A Nanobody on the Tryptophan Face of a DUF6968 Protein

The target's only tryptophan lies in a strand, close to a run of small polar strand residues and a helix lined with leucine and valine. A binder here has to satisfy polar strand chemistry on one side and cover greasy helix on the other. The target is a DUF6968 domain-containing protein from Xanthomonadaceae, and the binder is a nanobody. All the structures and binding outcomes below were computed from predicted interfaces; nothing has been measured.

Target sequence: MTERIAERSLQYAVRGGGQRKDLVIRIFSPFIVPVGSVNFEVDGVVAGCRWELEGLPEKVSDTTYGADSVQALQLAANIDGVLAALRDKYDFYFRSGEPYFED
Starting nanobody: QVQLQESGGGLEQAGDSLRLSCAASGLTSSNFTMGWFRQAPGKEREFVAYIRWFDGFTYYTNSVKGRFTISRDNAKNTVYLQMNSLKPEDTAVYYCARSDVLGSLTLEALYSYWGQGTQVTVSS

Residues are numbered sequentially along each chain, not by an antibody scheme. In the starting model, the binder's L110 rests against the target's W51, V82 and L86, while T106 hydrogen-bonds to D62. Both belong to CDR3. From CDR2, F57 covers F40 and Y65, and R52 reaches the backbone of Y65. This is the first template. Each candidate below is compared with the template of its moment.

1. As a result of F57N, G103P and S104I, affinity toward the target is predicted to be lost, by a large margin. In the template, F57 in CDR2 packed against F40 and Y65, S104 in CDR3 sat against T64, and G103 only grazed T64 and L75. The model of the candidate was too uncertain to give new contacts. Small, polar asparagine is probably a poor stand-in for an aromatic ring beside F40 and Y65. The template stayed unchanged.

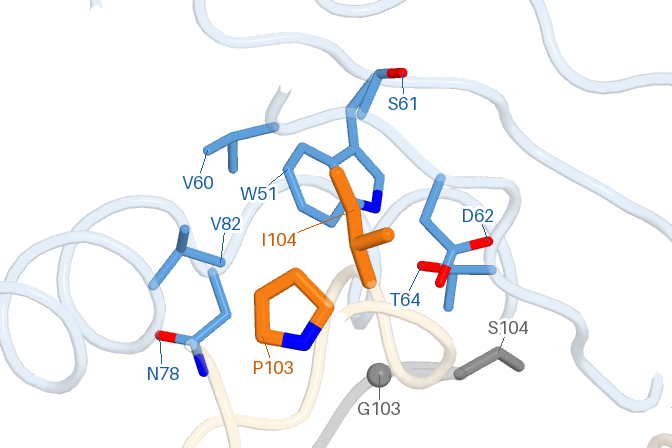
S104I and G103P, laid onto the earlier design's pose, with target residues including W51, D62, T64 and V82. In every panel, a dashed line is a polar contact in that particular model; some don't hold up in repeat predictions, and the text doesn't count them.

2. Applied to the template, Y50D with F57N is predicted to disfavor binding strongly. Y50, in CDR2, had only a light contact with the target's Y65, whereas F57 held both F40 and Y65. Again the modelled pose was too unsure to interpret. The shared F57N mutation may be a common cause of this result and the previous one, but Y50D also brought in a negative charge, and the two were not separated. The template was kept.

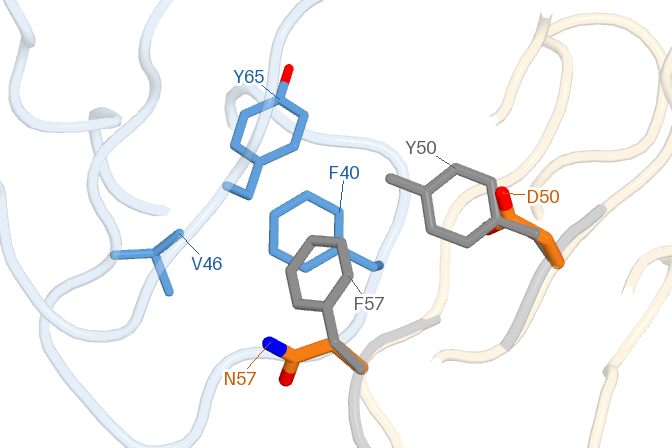
F57N and Y50D, laid onto the earlier design's pose, with target residues F40, V46 and Y65.

3. The combined L107V, A109I and S112K change seems to help, a plain gain in the prediction. All three positions are in CDR3. V107 kept the contact with V60 and exchanged S61 for D62. A109 had barely met the target; I109 packed on E58, L86 and K89. K112, like the serine before it, made no steady contact. The larger isoleucine side chain plausibly contributed by covering more surface, though the three mutations were not tested apart. All three were carried into the new template.

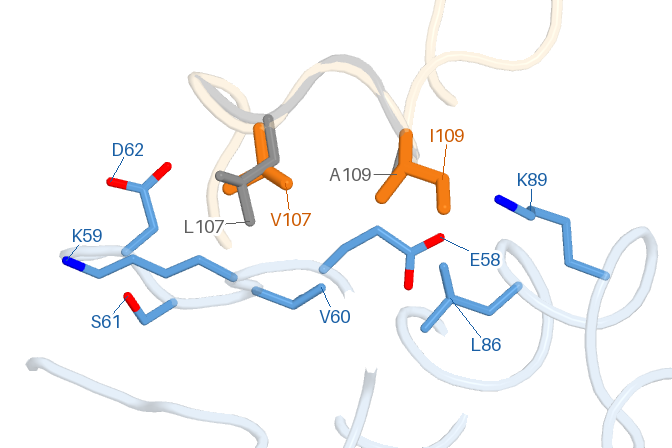
L107V and A109I, with target residues including E58, V60, D62, L86 and K89.

4. R52F, V101F and S104G together appear detrimental to binding, with a large predicted loss. In the template, the side chains of R52 and S104 hydrogen-bonded to the backbones of Y65 and T63, and V101 packed on V82. No trustworthy contacts could be read from the new model. Neither phenylalanine nor glycine has a side chain that can make such hydrogen bonds, which may explain part of the drop. None of the mutations was kept.

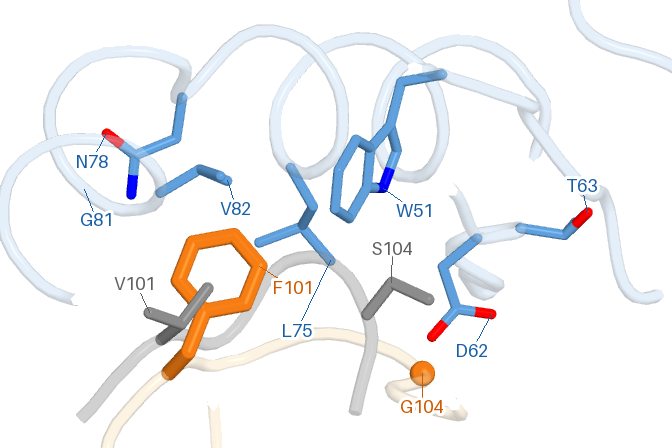
V101F and S104G, with target residues including W51, D62, T63 and V82.

5. Y50K, R52Q and Y59N probably impair binding, and the predicted loss is large. Y59 in CDR2 had hydrogen-bonded to N39 and packed on N39, F40 and Y65; R52 held the backbone of Y65; Y50 touched Y65 lightly. The replacement contacts could not be modelled with confidence. Glutamine is shorter than arginine and uncharged, so it may not have kept R52's hold, but the other two mutations could equally be to blame. The template stood.

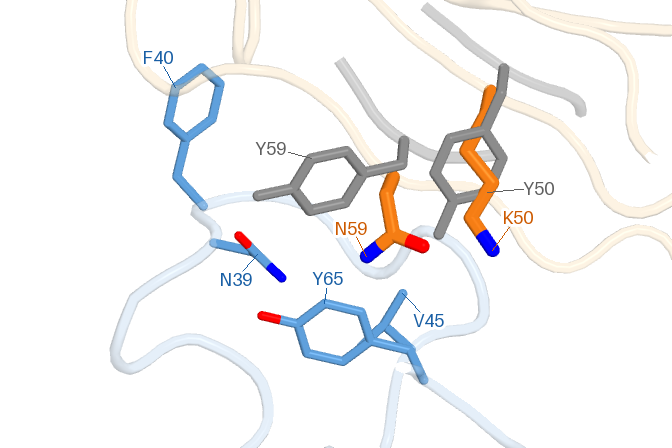
Y59N and Y50K, with target residues N39, F40, V45 and Y65.

6. The Y59G, G103N variant should bind the target more tightly than the template, a plain predicted gain. G59 lost every contact Y59 had made, and neighboring Y60, N62 and K65 also let go of N39. In CDR3, however, N103 bonded through its backbone to W51 and T64 and through its side chain to the backbones of A76 and N78, while packing on T64, L75, A76 and N78. K112 now formed a salt bridge with D88 and reached A85. The new polar contacts probably outweighed those lost in CDR2. Both mutations joined the template.

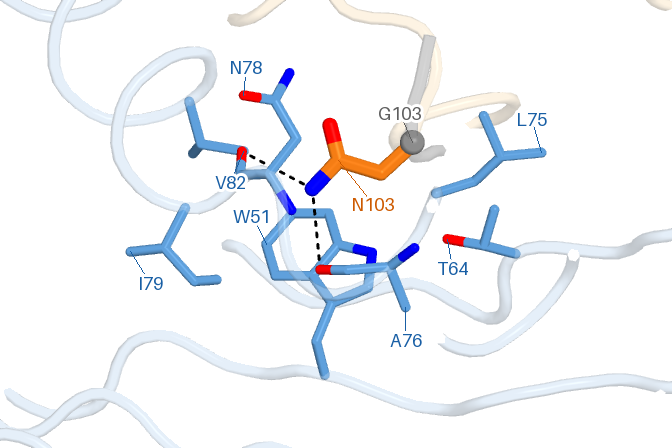
G103N, with target residues including W51, T64, L75, A76 and N78.

7. As a result of I109Y and K112W, affinity toward the target is predicted to be lost, and heavily. Y109 still packed on E58 and L86, gaining V60 but giving up K89. W112 rested on D88 without the salt bridge, and the contacts of K112 with A85 disappeared. Tryptophan carries no positive charge to pair with D88, a likely part of the cost. The template kept I109 and K112.

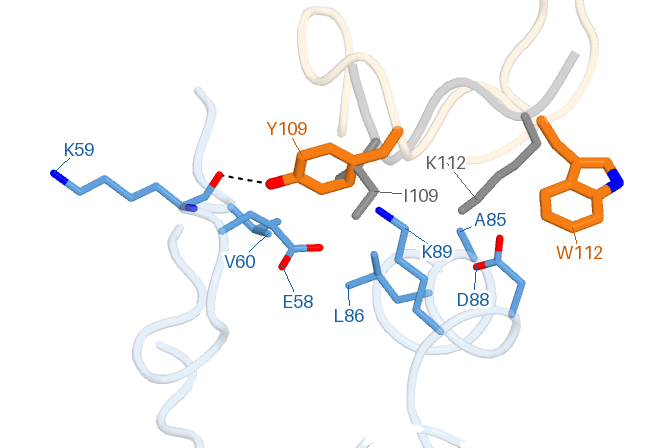
I109Y and K112W, with target residues including E58, V60, L86, D88 and K89.

8. Applied to the template, Y50L plus S104G is predicted to disfavor binding, a plain loss rather than a drastic one. L50 brushed F40 where Y50 had brushed Y65. S104 had been packing on W51, but G104 made only slight contact with D62. N103 even gained a side-chain hydrogen bond to the backbone of L75. Glycine's missing side chain may have left W51 less well covered, though Y50L cannot be excluded as the cause. Neither mutation was retained.

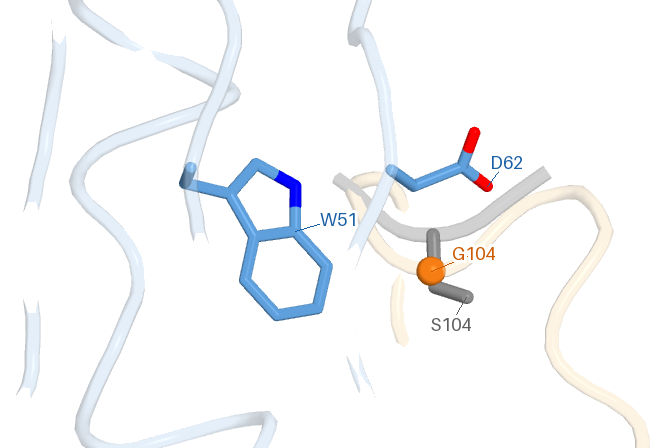
S104G, with target residues W51 and D62.

9. The N103F, L105S and T106H change seems to hurt, with a large predicted drop. F103 packed on W51, T64, L75, N78 and V82, but all of N103's hydrogen bonds were gone. S105 kept the backbone bond to D62 and added another, and H106 preserved T106's contacts with D62. Phenylalanine's nonpolar ring cannot replace an amide's hydrogen bonds, which offers a likely partial explanation. The template did not change.

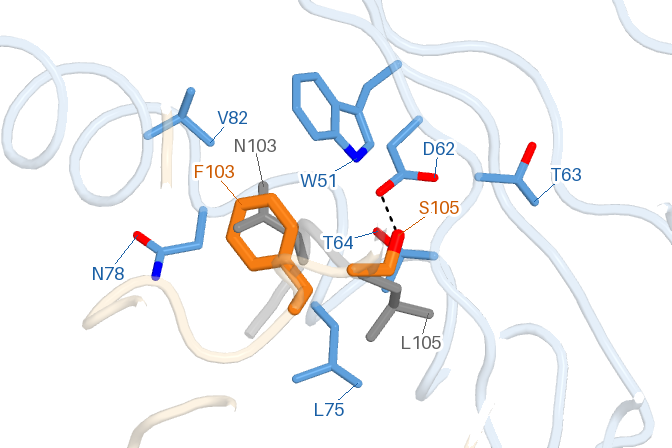
N103F and L105S, with target residues including W51, D62, T64, L75 and N78.

10. T106A with V107F appears detrimental to binding, again by a large predicted margin. T106 had hydrogen-bonded to D62 and packed on it; A106 made no steady contact. F107 held V60 but moved from D62 to S61. N103 also lost its packing on A76 and N78, while a few CDR2 contacts appeared. Alanine has no polar side-chain group to offer D62, a probable contributor, but the bulkier F107 was changed at the same time. Both mutations were dropped.

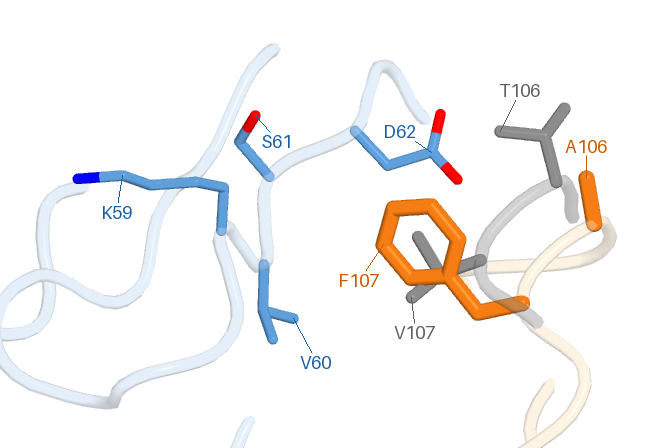
V107F and T106A, with target residues K59, V60, S61 and D62.

11. T58S, N103R and K112Y probably impair binding, with a large predicted loss. S58, in CDR2, kept T58's bond to the backbone of N39 and added others to that residue. R103 still reached the backbones of A76 and N78, but its own backbone bonds to W51 and T64 vanished. Y112 barely met D88. Losing the positive charge opposite D88 may have mattered, although N103R was also in play. The template remained as before.

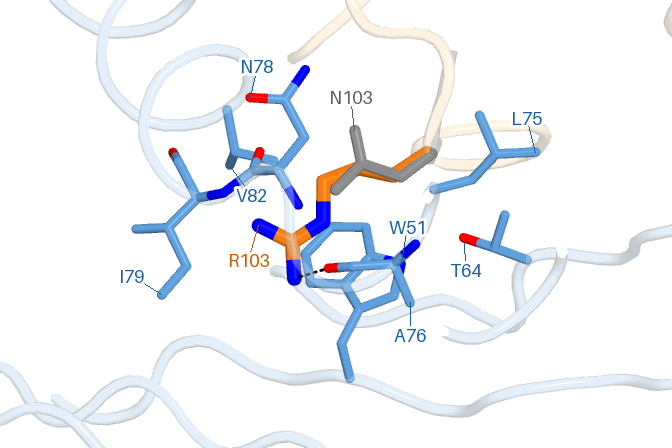
N103R, with target residues including W51, T64, A76, N78 and V82.

12. The F57M, S104H, L105I variant should bind the target much less tightly than the template, according to the prediction. M57 kept F40 and Y65, trading V38 for G66. H104 still packed on W51. I105 retained its backbone bond to D62 and added packing on D62 and Y65, and L102 picked up L75. On paper little was lost, so these contacts do not explain the result. All three mutations were set aside.

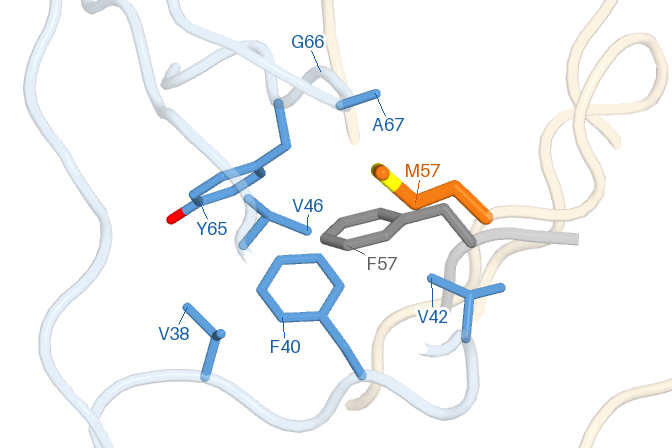
F57M, with target residues including V38, F40, Y65 and G66.

13. As a result of N103Q, S104K and L105T, affinity toward the target is predicted to be lost, by a wide margin. The template had N103 bonded to the strand and helix side of the site, S104 packed on W51, and L105 joined through its backbone to D62. The new arrangement was too uncertain to describe. Glutamine has asparagine's amide on a longer side chain, which may not suit the same spot; the lysine and threonine leave that unproven. The template was retained.

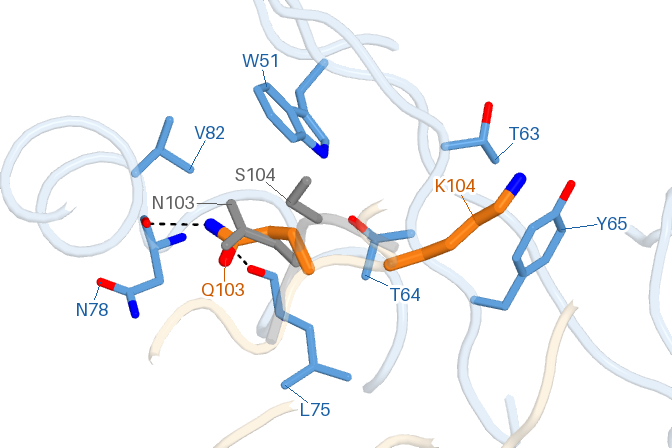
N103Q and S104K, with target residues including W51, T63, T64, L75 and N78.

14. Applied to the template, N103S, V107F and K112D are predicted to disfavor binding strongly. S103 kept the backbone bonds to W51 and T64, but lost the side-chain bonds to A76 and N78 and the packing on L75, A76 and N78. F107 packed on V60, S61 and D62. D112 placed a negative charge near the target's D88, where K112 had made a salt bridge. That repulsion probably added to the loss, without accounting for it alone. No mutation was carried forward.

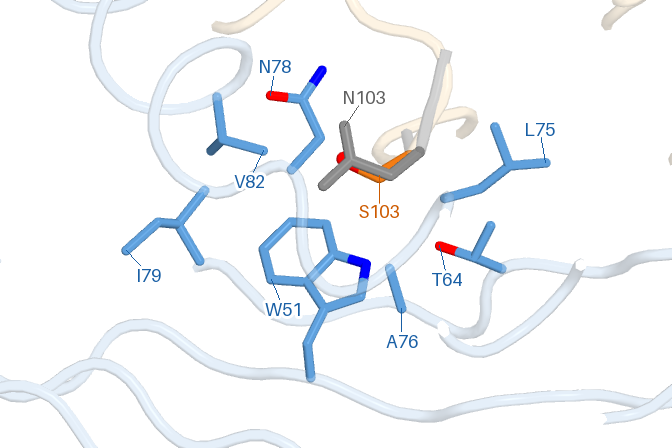
N103S, with target residues including W51, T64, L75, A76 and N78.

15. The S104L, T106N and I109V change seems to hurt, and the predicted loss is large. L104 packed on W51 and D62, yet N106 barely touched D62, so T106's hydrogen bonds were gone. V109 held only L86, without E58 or K89. N103 gained a bond to the backbone of L75 but lost its packing on A76 and N78. Valine is smaller than isoleucine, which may account for the reduced coverage at 109, one of several weaknesses here. The template held its place.

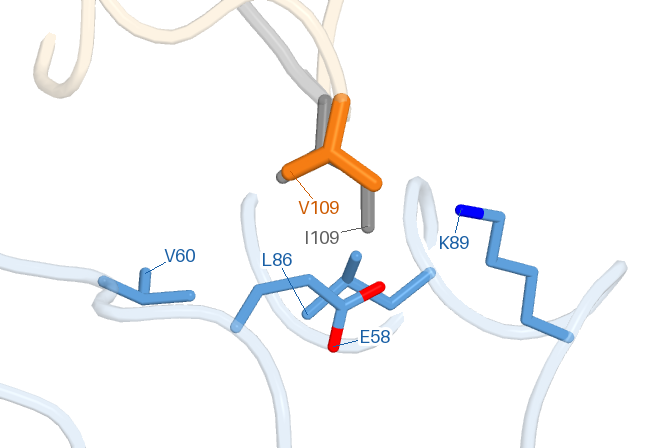
I109V, with target residues E58, V60, L86 and K89.

16. Y50A, T58I and L110E together appear detrimental to binding, with a large predicted penalty. A50 made no steady contact, and I58 gave up T58's bond to the backbone of N39, merely brushing E41. E110 kept V82 but lost L86. S104 exchanged its packing on W51 for a hydrogen bond to D62. A charged glutamate is an unlikely match for the greasy V82 and L86, though the CDR2 mutations may share the blame. The template was unaltered.

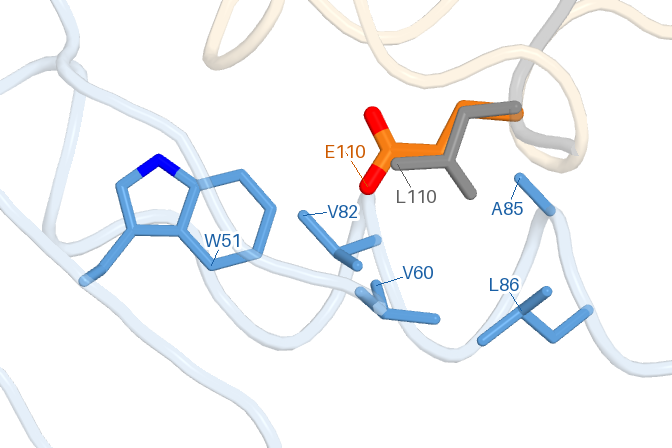
L110E, with target residues W51, V60, V82, A85 and L86.

17. N103L, L105F and L110R probably impair binding, once more by a large predicted margin. The template relied on N103's hydrogen bonds, L105's backbone bond to D62, and L110's packing on V82 and L86. No dependable contacts emerged from the new model. Arginine's charge may be poorly suited to the nonpolar patch facing L110, but the candidate cannot show which mutation did the damage. All three were left out.

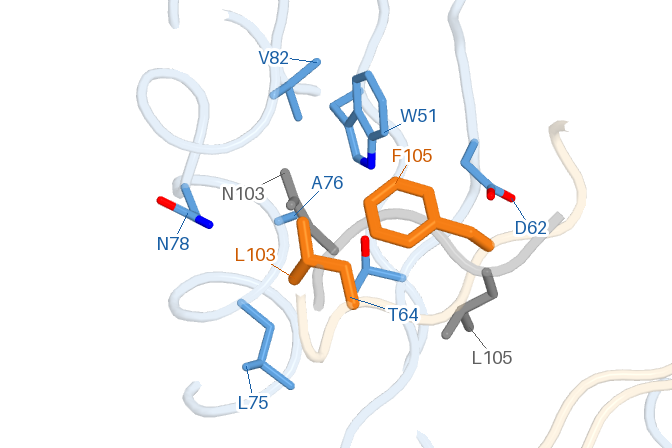
N103L and L105F, laid onto the earlier design's pose, with target residues including W51, D62, T64, A76 and N78.

18. The T33G, G59Y, S104N variant should bind the target more tightly than the template, a plain predicted gain. Y59 returned, this time packing on V38 and Y65. N104 touched W51 and D62 only lightly, and position 33, in CDR1, made no steady contact before or after. Elsewhere, N103 gained a bond to N78 but lost L75, which L102 now covered, and L105 packed on Y65. Tyrosine's large aromatic side chain plausibly helped by restoring CDR2 coverage, though the three mutations came together. All were carried forward.

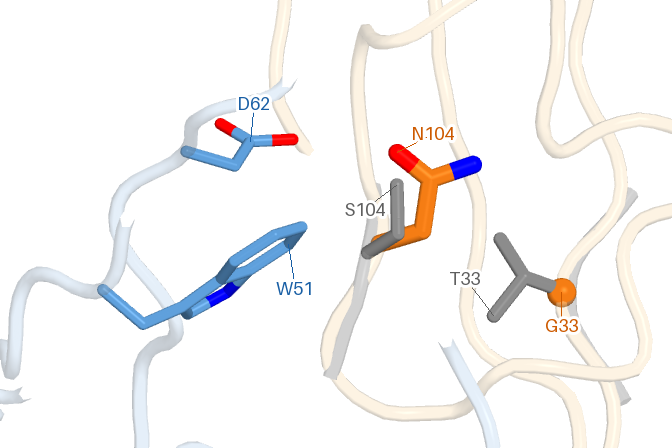
S104N and T33G, with target residues W51 and D62.

That candidate is the overall best, and is predicted to be far better than the starting nanobody. It carries T33G, G103N, S104N, L107V, A109I and S112K, with the original Y59 restored.

Final nanobody: QVQLQESGGGLEQAGDSLRLSCAASGLTSSNFGMGWFRQAPGKEREFVAYIRWFDGFTYYTNSVKGRFTISRDNAKNTVYLQMNSLKPEDTAVYYCARSDVLNNLTVEILYKYWGQGTQVTVSS

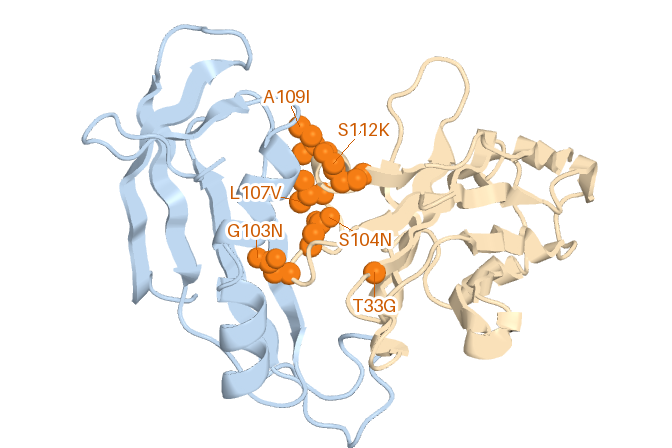
The whole final complex, with the target in pale blue, the binder in pale orange, and side chains that differ from the start as orange spheres.

What does this target want from a binder? The predictions favor a CDR3 that combines polar contacts with greasy ones. At 103, asparagine is the preferred residue: it bonds with W51, T64, A76 and N78, and candidates with phenylalanine, arginine, glutamine, serine or leucine there all fared worse. At 106, threonine suits D62. Alanine and asparagine lost its bonds; histidine kept them, but in a candidate that failed for reasons not isolated.

The helix side favors nonpolar side chains of the right size. L110 covers V82 and L86, and charged replacements there coincided with large losses. Isoleucine at 109 did better than tyrosine or valine in the combinations tried, and valine at 107 better than phenylalanine. At 112, a positive charge pairs with D88; tryptophan, tyrosine and aspartate all gave that up.

In CDR2, the predictions favor keeping R52 for the backbone of Y65 and aromatic F57 beside F40 and Y65. Position 59 is more forgiving, since both glycine and tyrosine appeared in improved candidates. At 104, serine and asparagine were accepted, while glycine, isoleucine, histidine, lysine and leucine appeared only in candidates that lost ground.

The main things to avoid are a negative charge near D88, charge against the V82 and L86 patch, and trading N103's hydrogen bonds for bulk. Most mutations were tested in groups, so these are leanings rather than rules, and whether the final nanobody really binds remains unknown.